Biochemist: The target is outer membrane porin L from Escherichia coli: MSGELDNNDTYEIGTYWNFKITDKFSYTFEPHYFMRVNDFNSSNGKDHHWEITNTFRYRINEHWLPYFELRWLDRNVEPYHREQNQIRIGTKYFF

The starting nanobody is: QVQLQESGGGLVQAGDSLRLSCAASGRIFRIFAMGWFRQAPGKEREFVAGIEWSDGSTHYADFVKGRFTISRDNVKNTVYLQMNSLKPEDTAVYYCAADDFGSGLFKPGEFEYWGQGTQVTVSS

Computed backbone of the complex, before any changes:
């Protein structure tokens, strides 16, 4: 059992905060929360997911923008609970 | 994916005003900036005005000289460009663009999503 919510049965609530730490370095904190729609009418509204993404960007120059992403996922679909961490490293190149 | 639709262009006389609108749809909850660019025939696309989504900071090209104002409506996910004191030099196709990565610069290459454009023509 995967513990994943169906898109047709979920609400997604998300936001982000972008912090320009220096002229070249920025950090984004991006929490998202997913909950089952039918749980609004239930005392047992326990099925939910958290996805928290942390993105670090460094602008080397006008052409190169490497980034580093850490994502934490927390899936709760009773009776199952699954945590997962993901890392993504990449760069954007601008001509 | 994000889809952008411009509206509000048209033919006006010098000195007139126009308000352009850009409605965003699709996966819009991670937009870091939106902006307006323009392209006249035979010229490169150039920055006009931009707005940072998180703090509402606005940025303008030097040629605007206080004539244009960018604003947003977060409820409608729409960005506006109020263009006052229009000149024949302002004649161009105006494009809306969105940055979903947080690139930090207002250059055409830094924007992932583009509208189809709306024509603004200013006669003398």
């Amino acid at each position: 059992m995967s513990g994943e919510l169906d898109n047709n049965d979920t609400y997604e609530i998300g936001t982000y905060w972008n912090f320009k730490i220096t002229d070249k370095f920025s950090y984004t904190f991006e929490p998202h929360y997913f909950m089952r729609v039918n749980d609004f009418n239930s005392s047992n509204g326990k099925d939910h997911h958290w996805e928290i993404t942390n993105t670090f960007r460094y602008r080397i120059n006008e052409h190169w923008l490497p980034y580093f992403e850490l994502r934490w996922l927390d899936r709760n679909v009773e009776p199952y609970h699954r945590e997962q961490n993901q890392i993504r490293i990449g760069t954007k190149y601008f001509f | 994916q994000v889809q952008l639709q411009e509206s509000g262009g048209g033919l006006v006389q010098a000195g007139d005003s126009l308000r352009l609108s850009c409605a965003a749809s699709g996966r819009i909850f991670r937009i870091f900036a939106m902006g307006w660019f323009r392209q006249a025939p035979g010229k490169e696309r150039e920055f006009v005005a931009g707005i940072e989504w998180s703090d509402g900071s606005t940025h303008y090209a030097d040629f605007v000289k206080g004539r244009f104002t960018i604003s947003r409506d977060n409820v409608k996910n729409t960005v506006y460009l109020q263009m006052n004191s229009l000149k024949p030099e302002d004649t161009a196709v105006y494009y809306c663009a969105a940055d979903d990565f947080g690139s930090g610069l207002f250059k055409p290459g830094e924007f992932e999503y583009w509208g189809q454009g709306t024509q603004v023509t200013v006669s003398s």

Structural biologist: The structures and binding effects are all predictions, not measurements, and may be mistaken.

Biochemist: Numbering sequentially along each chain, what does L to D at position 105 of the binder's CDR3 do?

Structural biologist: It ranks far lower, so the starting design remains the incumbent, the best so far. Leucine rests against target R59, while the aspartate variant has no reliable pose. Despite the favorable charge, aspartate may lack the nonpolar surface needed to lie along that arginine.

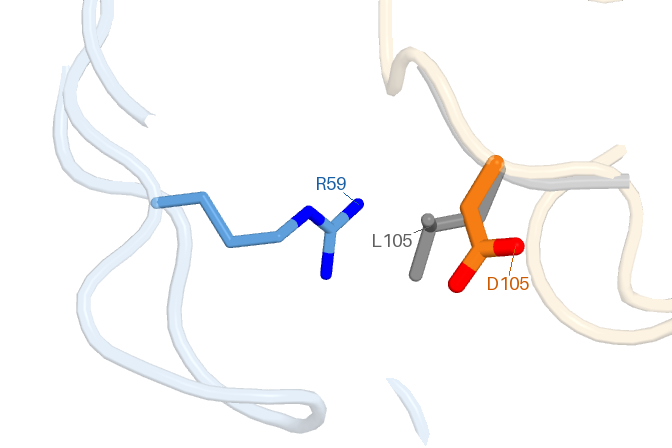
L to D at position 105, with the old side chain gray, the new one orange and target R59 blue. Throughout, dashed lines are the polar contacts of just the one model drawn; some don't hold up in repeat predictions, and the text doesn't count them.

Biochemist: What about I to V at position 31, F to L at 32, E to K at 52 and F to Y at 101?

Structural biologist: The set underperforms badly in silico and cannot be placed with confidence. In the incumbent, I31 makes a backbone hydrogen bond to target Y16, and both phenylalanines lie against the target's strands. Binder E52 pairs with target K20, which a lysine might repel, but the effects cannot be separated.

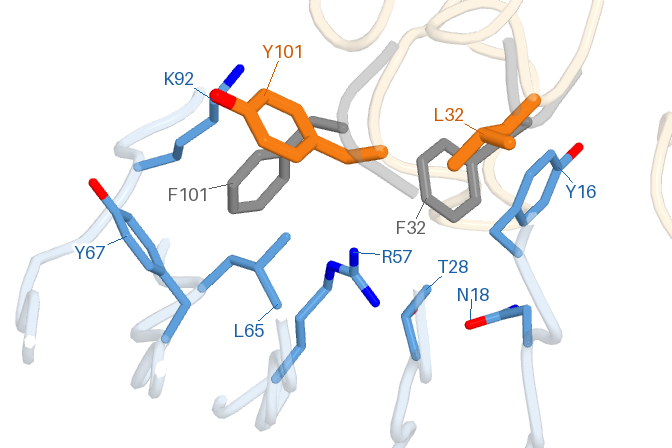
F to Y at position 101 and F to L at 32, overlaid on the earlier pose near target Y16, R57 and Y67.

Biochemist: And K to R at position 107, in CDR3?

Structural biologist: This ranks higher and becomes the incumbent. The lysine's salt bridge to target E62 gives way to a hydrogen bond with that residue's backbone. Arginine's broad guanidinium group may suit this loop well enough to offset sitting near the positive target R59, and the loss of binder R30's bridge to target E69.

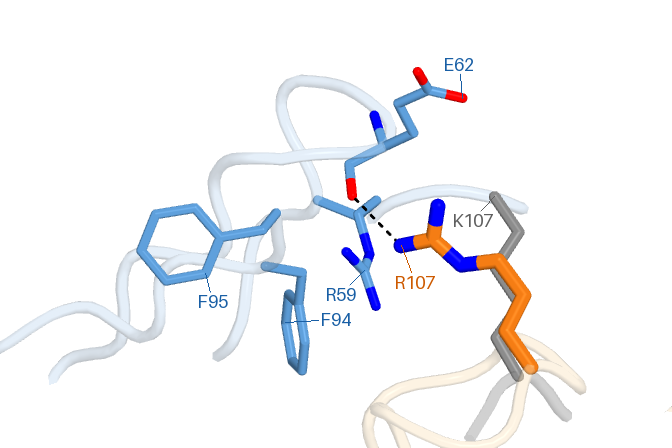
K to R at position 107, with target R59, E62, F94 and F95.

Biochemist: How about F to S at position 29, E to W at 52, F to W at 101 and L to Y at 105?

Structural biologist: That is predicted to weaken binding greatly, and no dependable pose emerges. It removes the CDR1 ring covering target E12, G14 and H32 and the CDR2 charge facing target K20, while enlarging CDR3 side chains. No single cause is isolated.

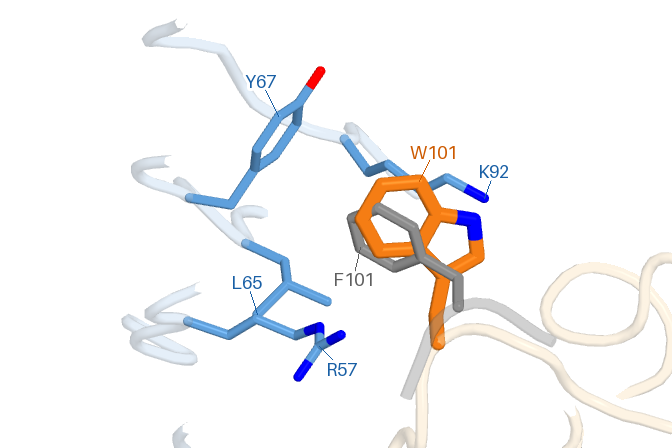
F to W at position 101, superimposed on the earlier pose with target R57, L65, Y67 and K92.

Biochemist: What follows from F to W at position 29, I to F at 31, S to T at 54 and S to Y at 103?

Structural biologist: A much lower rank. Binder I31 and S103 make backbone hydrogen bonds to target Y16 and R59 respectively, and binder S54 grazes target N18. Every replacement is larger, so crowding is plausible, though there is no trustworthy pose to show it.

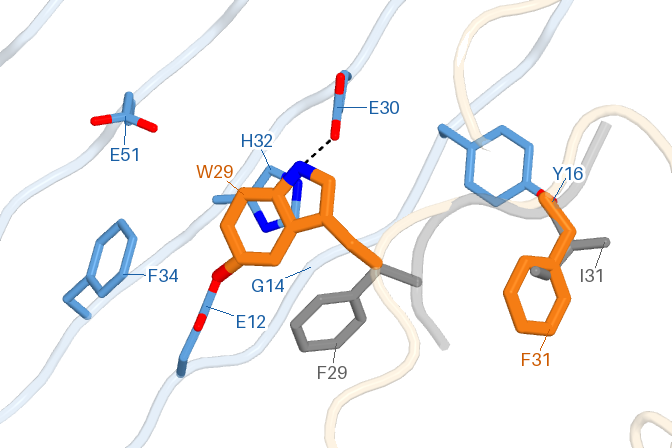
F to W at position 29 and I to F at 31, near target E12, G14, Y16 and H32.

Biochemist: Take F to Y at position 32, F to W at 101, G to P at 102 and R to L at 107.

Structural biologist: They underperform heavily in silico, leaving the pose uncertain. Leucine cannot reproduce the arginine's hydrogen bond to target E62, and proline restricts the backbone where glycine skims target R57. Either could matter, as could the altered rings.

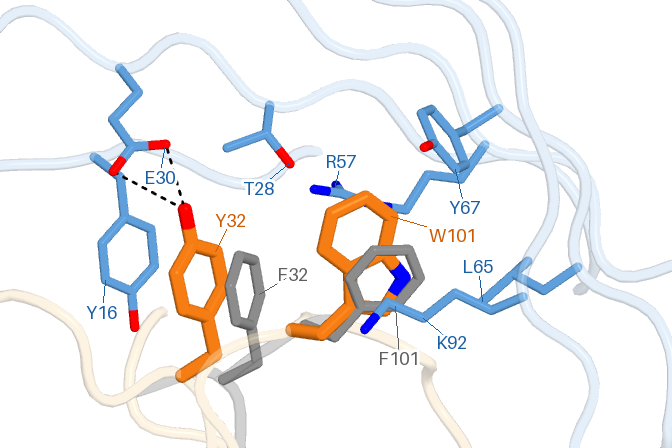
F to W at position 101 and F to Y at 32, near target T28, R57, L65 and Y67.

Biochemist: What does L to Y at position 105 do alone?

Structural biologist: It ranks about level, so the incumbent keeps leucine. Tyrosine preserves the contact with target R59 and also reaches E62, but the added contact brings no evident gain.

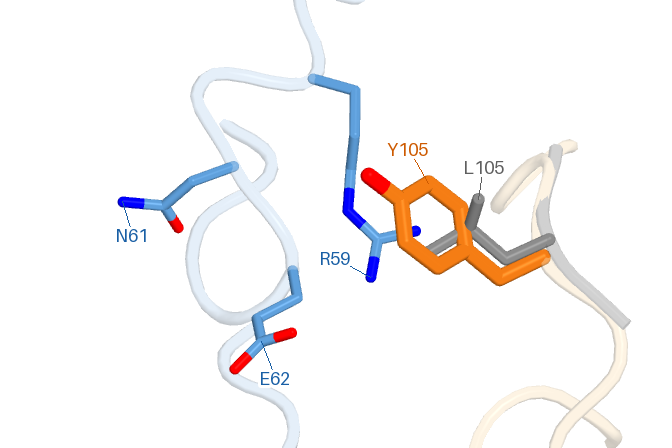
L to Y at position 105, beside target R59, N61 and E62.

Biochemist: And that mutation with E to Y at position 52, F to W at 101 and G to A at 109?

Structural biologist: This step ranks far lower, with no convincing placement. Since tyrosine at 105 is tolerated alone, suspicion falls on the others: the lost charge opposite target K20, the larger ring at target L65 and Y67, or the added methyl where glycine brushes target F94.

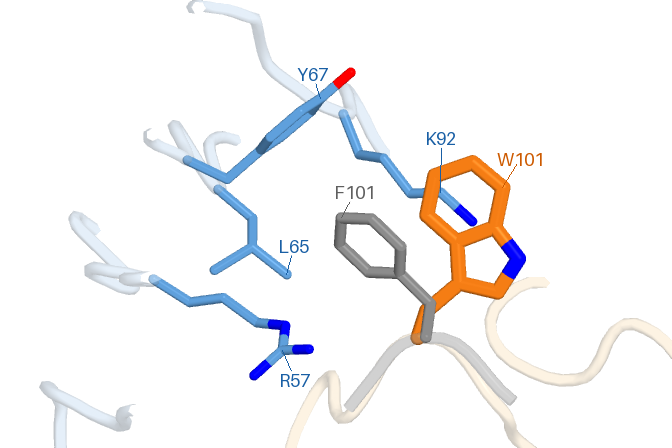
F to W at position 101, set on the earlier pose among target R57, L65, Y67 and K92.

Biochemist: What about R to K at position 27, in CDR1?

Structural biologist: Predicted binding is essentially unchanged, and the incumbent stays. Arginine forms a salt bridge with target E12, whereas lysine finds no lasting partner here, suggesting that this bridge is dispensable.

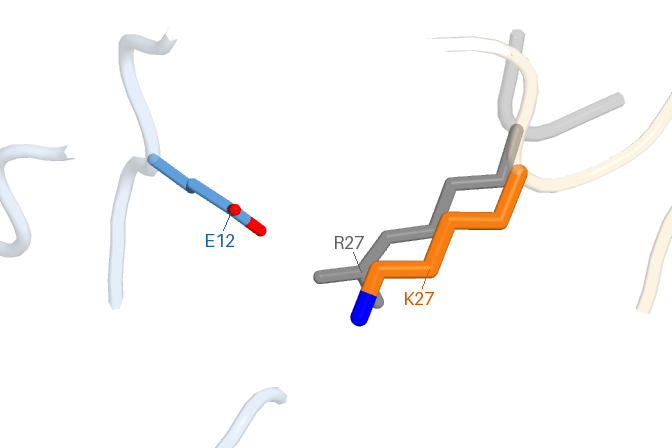
R to K at position 27, with target E12.

Biochemist: How do F to Q at position 101 and L to F at 105 fare?

Structural biologist: They are predicted to weaken binding sharply, and the pose is unresolved. Binder F101 lies against target L65, Y67 and K92, a surface that polar glutamine probably covers poorly. The new ring beside target R59 could also contribute.

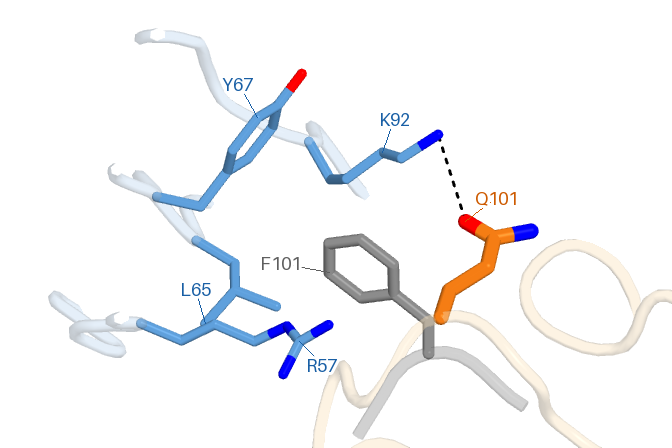
F to Q at position 101, among target R57, L65, Y67 and K92.

Biochemist: And F to L at position 32 by itself?

Structural biologist: It ranks far below the incumbent. This CDR1 phenylalanine sits on target N18, T28 and R57, and with leucine no reliable complex is found. Hydrophobicity alone seems insufficient, so the ring's flat face or reach probably matters.

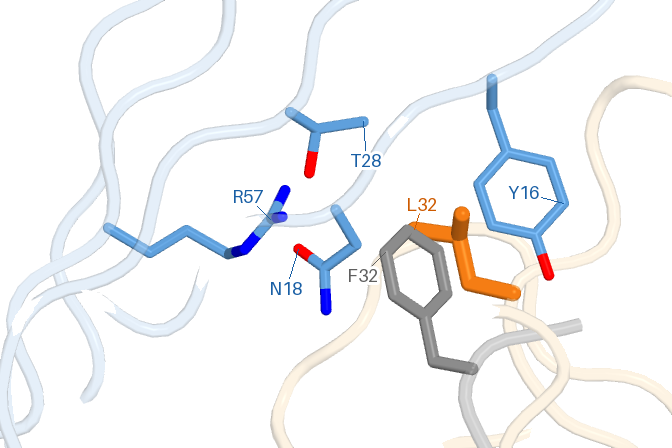
F to L at position 32, with target Y16, N18, T28 and R57.

Biochemist: What happens with R to K at position 27, S to T at 103, L to Y at 105 and G to P at 109?

Structural biologist: The combination outperforms the incumbent in silico, and all four are carried forward. Threonine keeps the backbone hydrogen bond to target R59 and adds packing against L65 and F94. Proline settles onto target F94, which glycine only brushes, and tyrosine spans target R59 and E62. The salt bridges from binder position 27 to target E12 and binder E112 to target K92 disappear.

The mutations at 27 and 105 are each neutral alone, so better coverage of the hydrophobic patch by threonine and proline is a reasonable explanation, although neither is isolated.

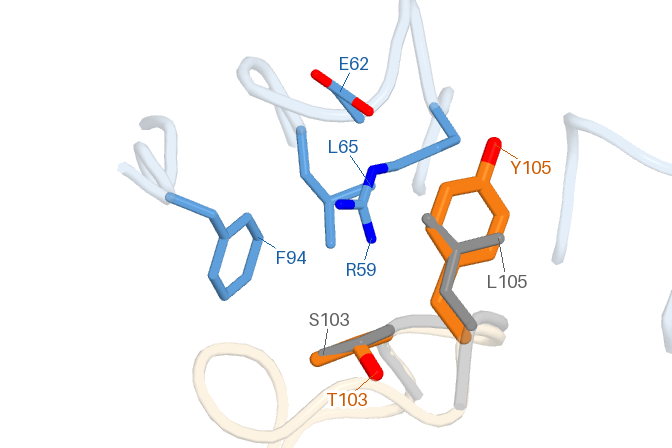
S to T at position 103 and L to Y at 105, with target R59, E62, L65 and F94.

Biochemist: Then M to T at position 34, in CDR1, with D to E at 99, in CDR3?

Structural biologist: The pair is predicted to strengthen binding and joins the incumbent. Neither position touches the target steadily, before or after. Elsewhere, binder R30 switches its salt bridge from target E30 to E12, and binder S54 comes to rest on target Y16. The loops may shift indirectly, but the contacts do not establish why this helps.

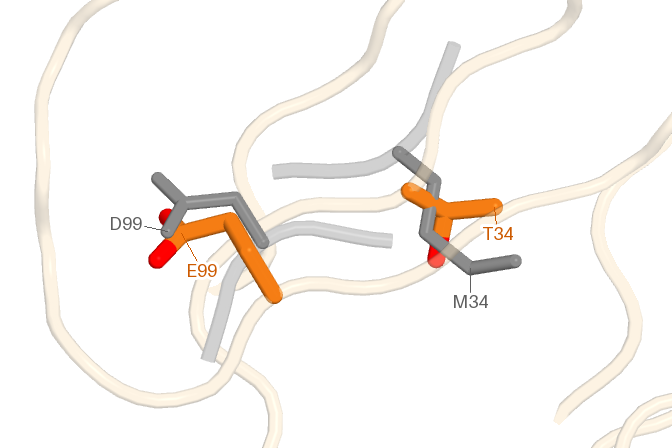
M to T at position 34 and D to E at 99, with no target residue near enough to draw.

Biochemist: What does Y to I at position 105 do?

Structural biologist: It ranks lower, so tyrosine stays. Isoleucine still meets target R59 but not E62, and binder P109 loses its packing on target F94, although binder F29 gains a backbone hydrogen bond to target S2. Because leucine matches tyrosine in an earlier design, the cost may reflect isoleucine's branching near the backbone or the changed surroundings.

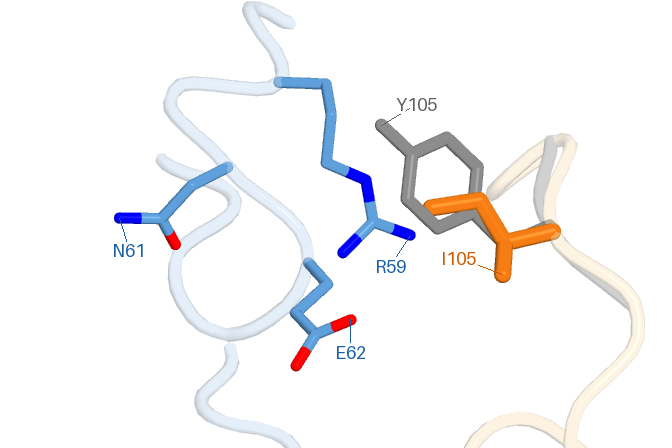
Y to I at position 105, beside target R59, N61 and E62.

Biochemist: And F to Y at position 101 on its own?

Structural biologist: That underperforms severely in silico. Phenylalanine nestles among target R57, L65, Y67 and K92, with a backbone hydrogen bond to R57. Adding just a hydroxyl leaves no credible pose, perhaps because the site lacks room or a partner for it.

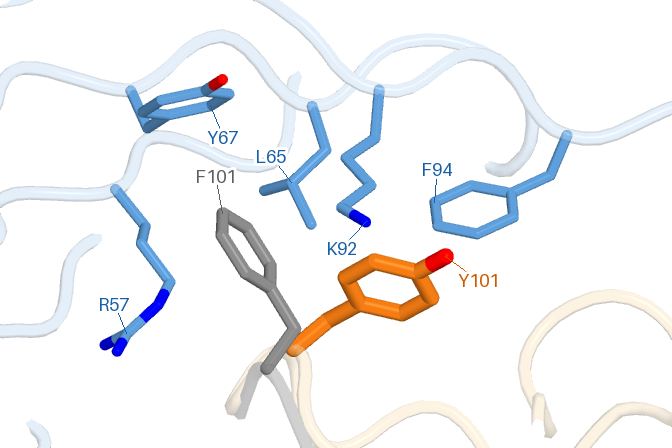
F to Y at position 101, overlaid on the earlier pose with target R57, L65, Y67, K92 and F94.

Biochemist: What of K to R at position 27, F to E at 32, W to Q at 53 and S to A at 54?

Structural biologist: They rank much lower, without a settled pose. In this incumbent, K27 does pair with target E12, as arginine can. Binder F32 and S54 lean on target Y16, and binder W53 grazes it. Replacing the ring at 32 with a charge is a likely problem, given the leucine result, but the others may add to it.

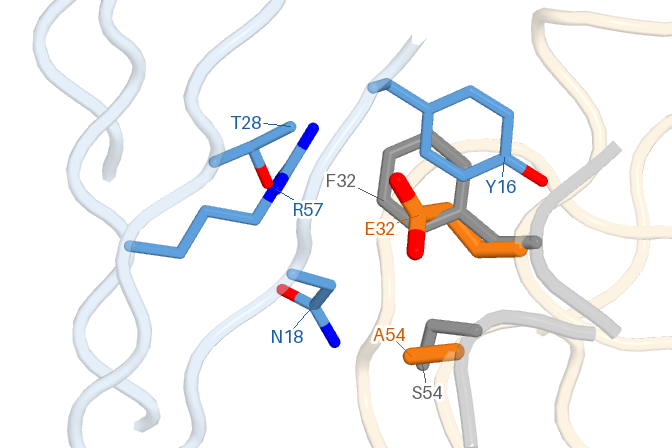
F to E at position 32 and S to A at 54, with target Y16, N18, T28 and R57.

Biochemist: How about W to E at position 53 with F to W at 101?

Structural biologist: Binding is predicted to weaken greatly, and the placement is uncertain. Binder W53 only skims target Y16, whereas binder F101 is closely engaged around target L65 and Y67. Tryptophan may be too bulky there, though it never appears as a lone mutation.

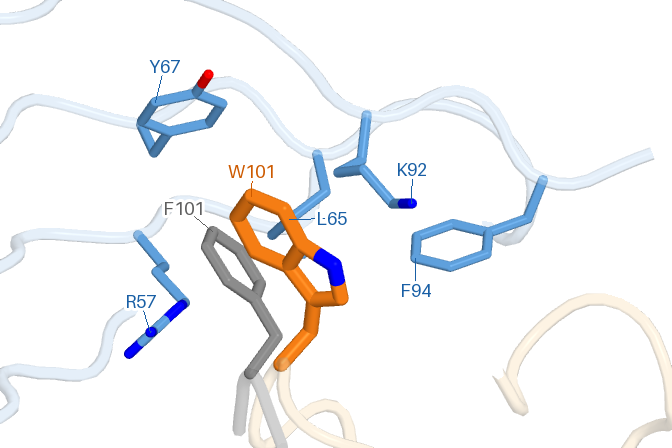
F to W at position 101, among target R57, L65, Y67, K92 and F94.

Biochemist: And D to S at position 100, F to K at 101, T to S at 103 and E to D at 110?

Structural biologist: This CDR3 set ranks far lower and yields no reliable pose. Binder D100 has no stable target contact. The other mutations put a positive charge near target R57 and K92, trim the side chain against target L65 and F94, and shorten the acid paired with target R59. Any of these might hurt.

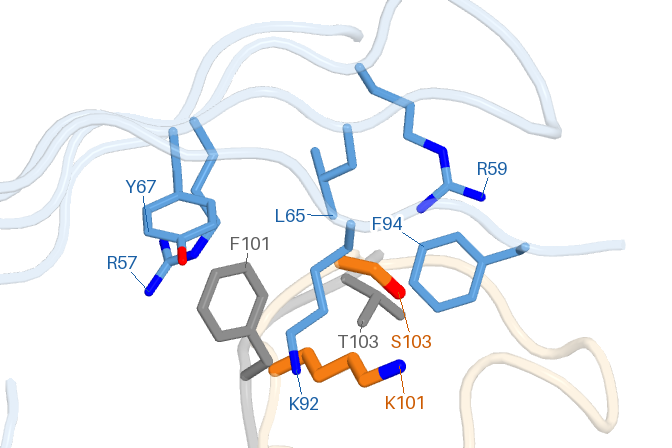
F to K at position 101 and T to S at 103, placed on the earlier pose near target R57, L65, K92 and F94.

Biochemist: What about F to P at position 29, F to I at 32, E to G at 52 and S to F at 54?

Structural biologist: They underperform by a wide margin in silico. Proline gives up target E12, G14 and H32 and just grazes Y16. Isoleucine keeps target N18 but loses Y16 and T28, and glycine drops the bridge to target K20. The new phenylalanine spreads over target Y16, W17 and N18, while binder R30 moves from target E12 to E30 and Y16, and binder P109 loses its packing on target F94. The gains apparently cannot offset the losses.

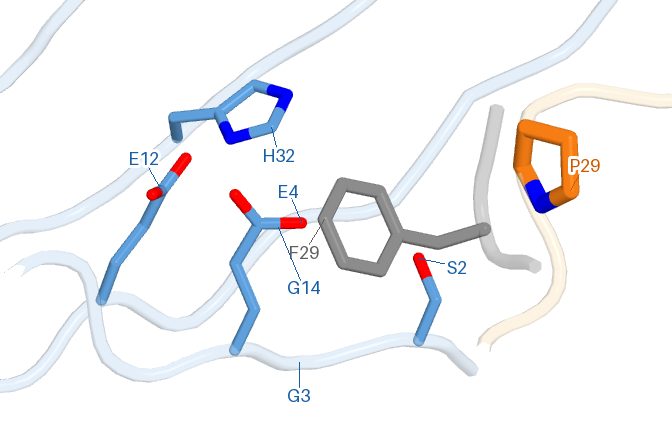
F to P at position 29, near target S2, E12, G14 and H32.

Biochemist: Which design is best overall?

Structural biologist: The incumbent from the step at positions 34 and 99. It ranks far higher than the start, with a moderately confident predicted interface, and carries K27, T34, E99, T103, Y105, R107 and P109: QVQLQESGGGLVQAGDSLRLSCAASGKIFRIFATGWFRQAPGKEREFVAGIEWSDGSTHYADFVKGRFTISRDNVKNTVYLQMNSLKPEDTAVYYCAAEDFGTGYFRPPEFEYWGQGTQVTVSS

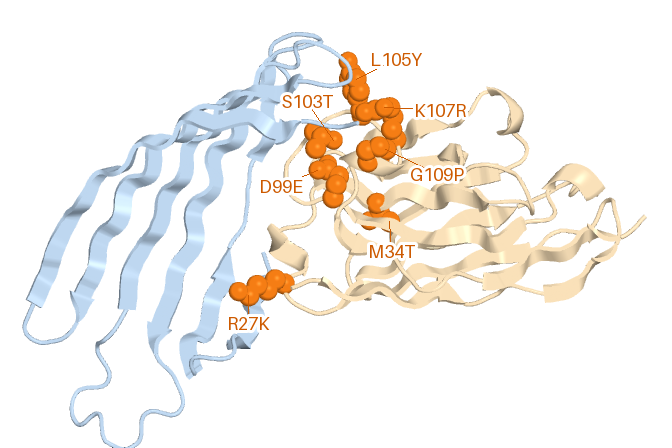
The whole complex, with the target pale blue, the binder pale orange and side chains that differ from the start as orange spheres.

Biochemist: So what does this target want from a binder?

Structural biologist: The predictions most clearly favor phenylalanine at binder position 32, over target Y16, N18 and T28, and at binder position 101, among target R57, L65, Y67 and K92. Even leucine at the former or tyrosine at the latter is strongly disfavored.

In CDR3, they favor arginine at 107 for the backbone of target E62, and tyrosine or leucine at 105 against target R59. Threonine at 103 and proline at 109 offer compact packing on target F94, though their support comes only from a combination, as does that for binder T34 and E99.

The best design also retains a ring at 29 over target G14 and H32, and glutamates at 52 and 110 opposite target K20 and R59, none varied alone. The predictions argue against aspartate or, less strongly, isoleucine at binder position 105, and against assuming that an extra contact or salt bridge means a better design.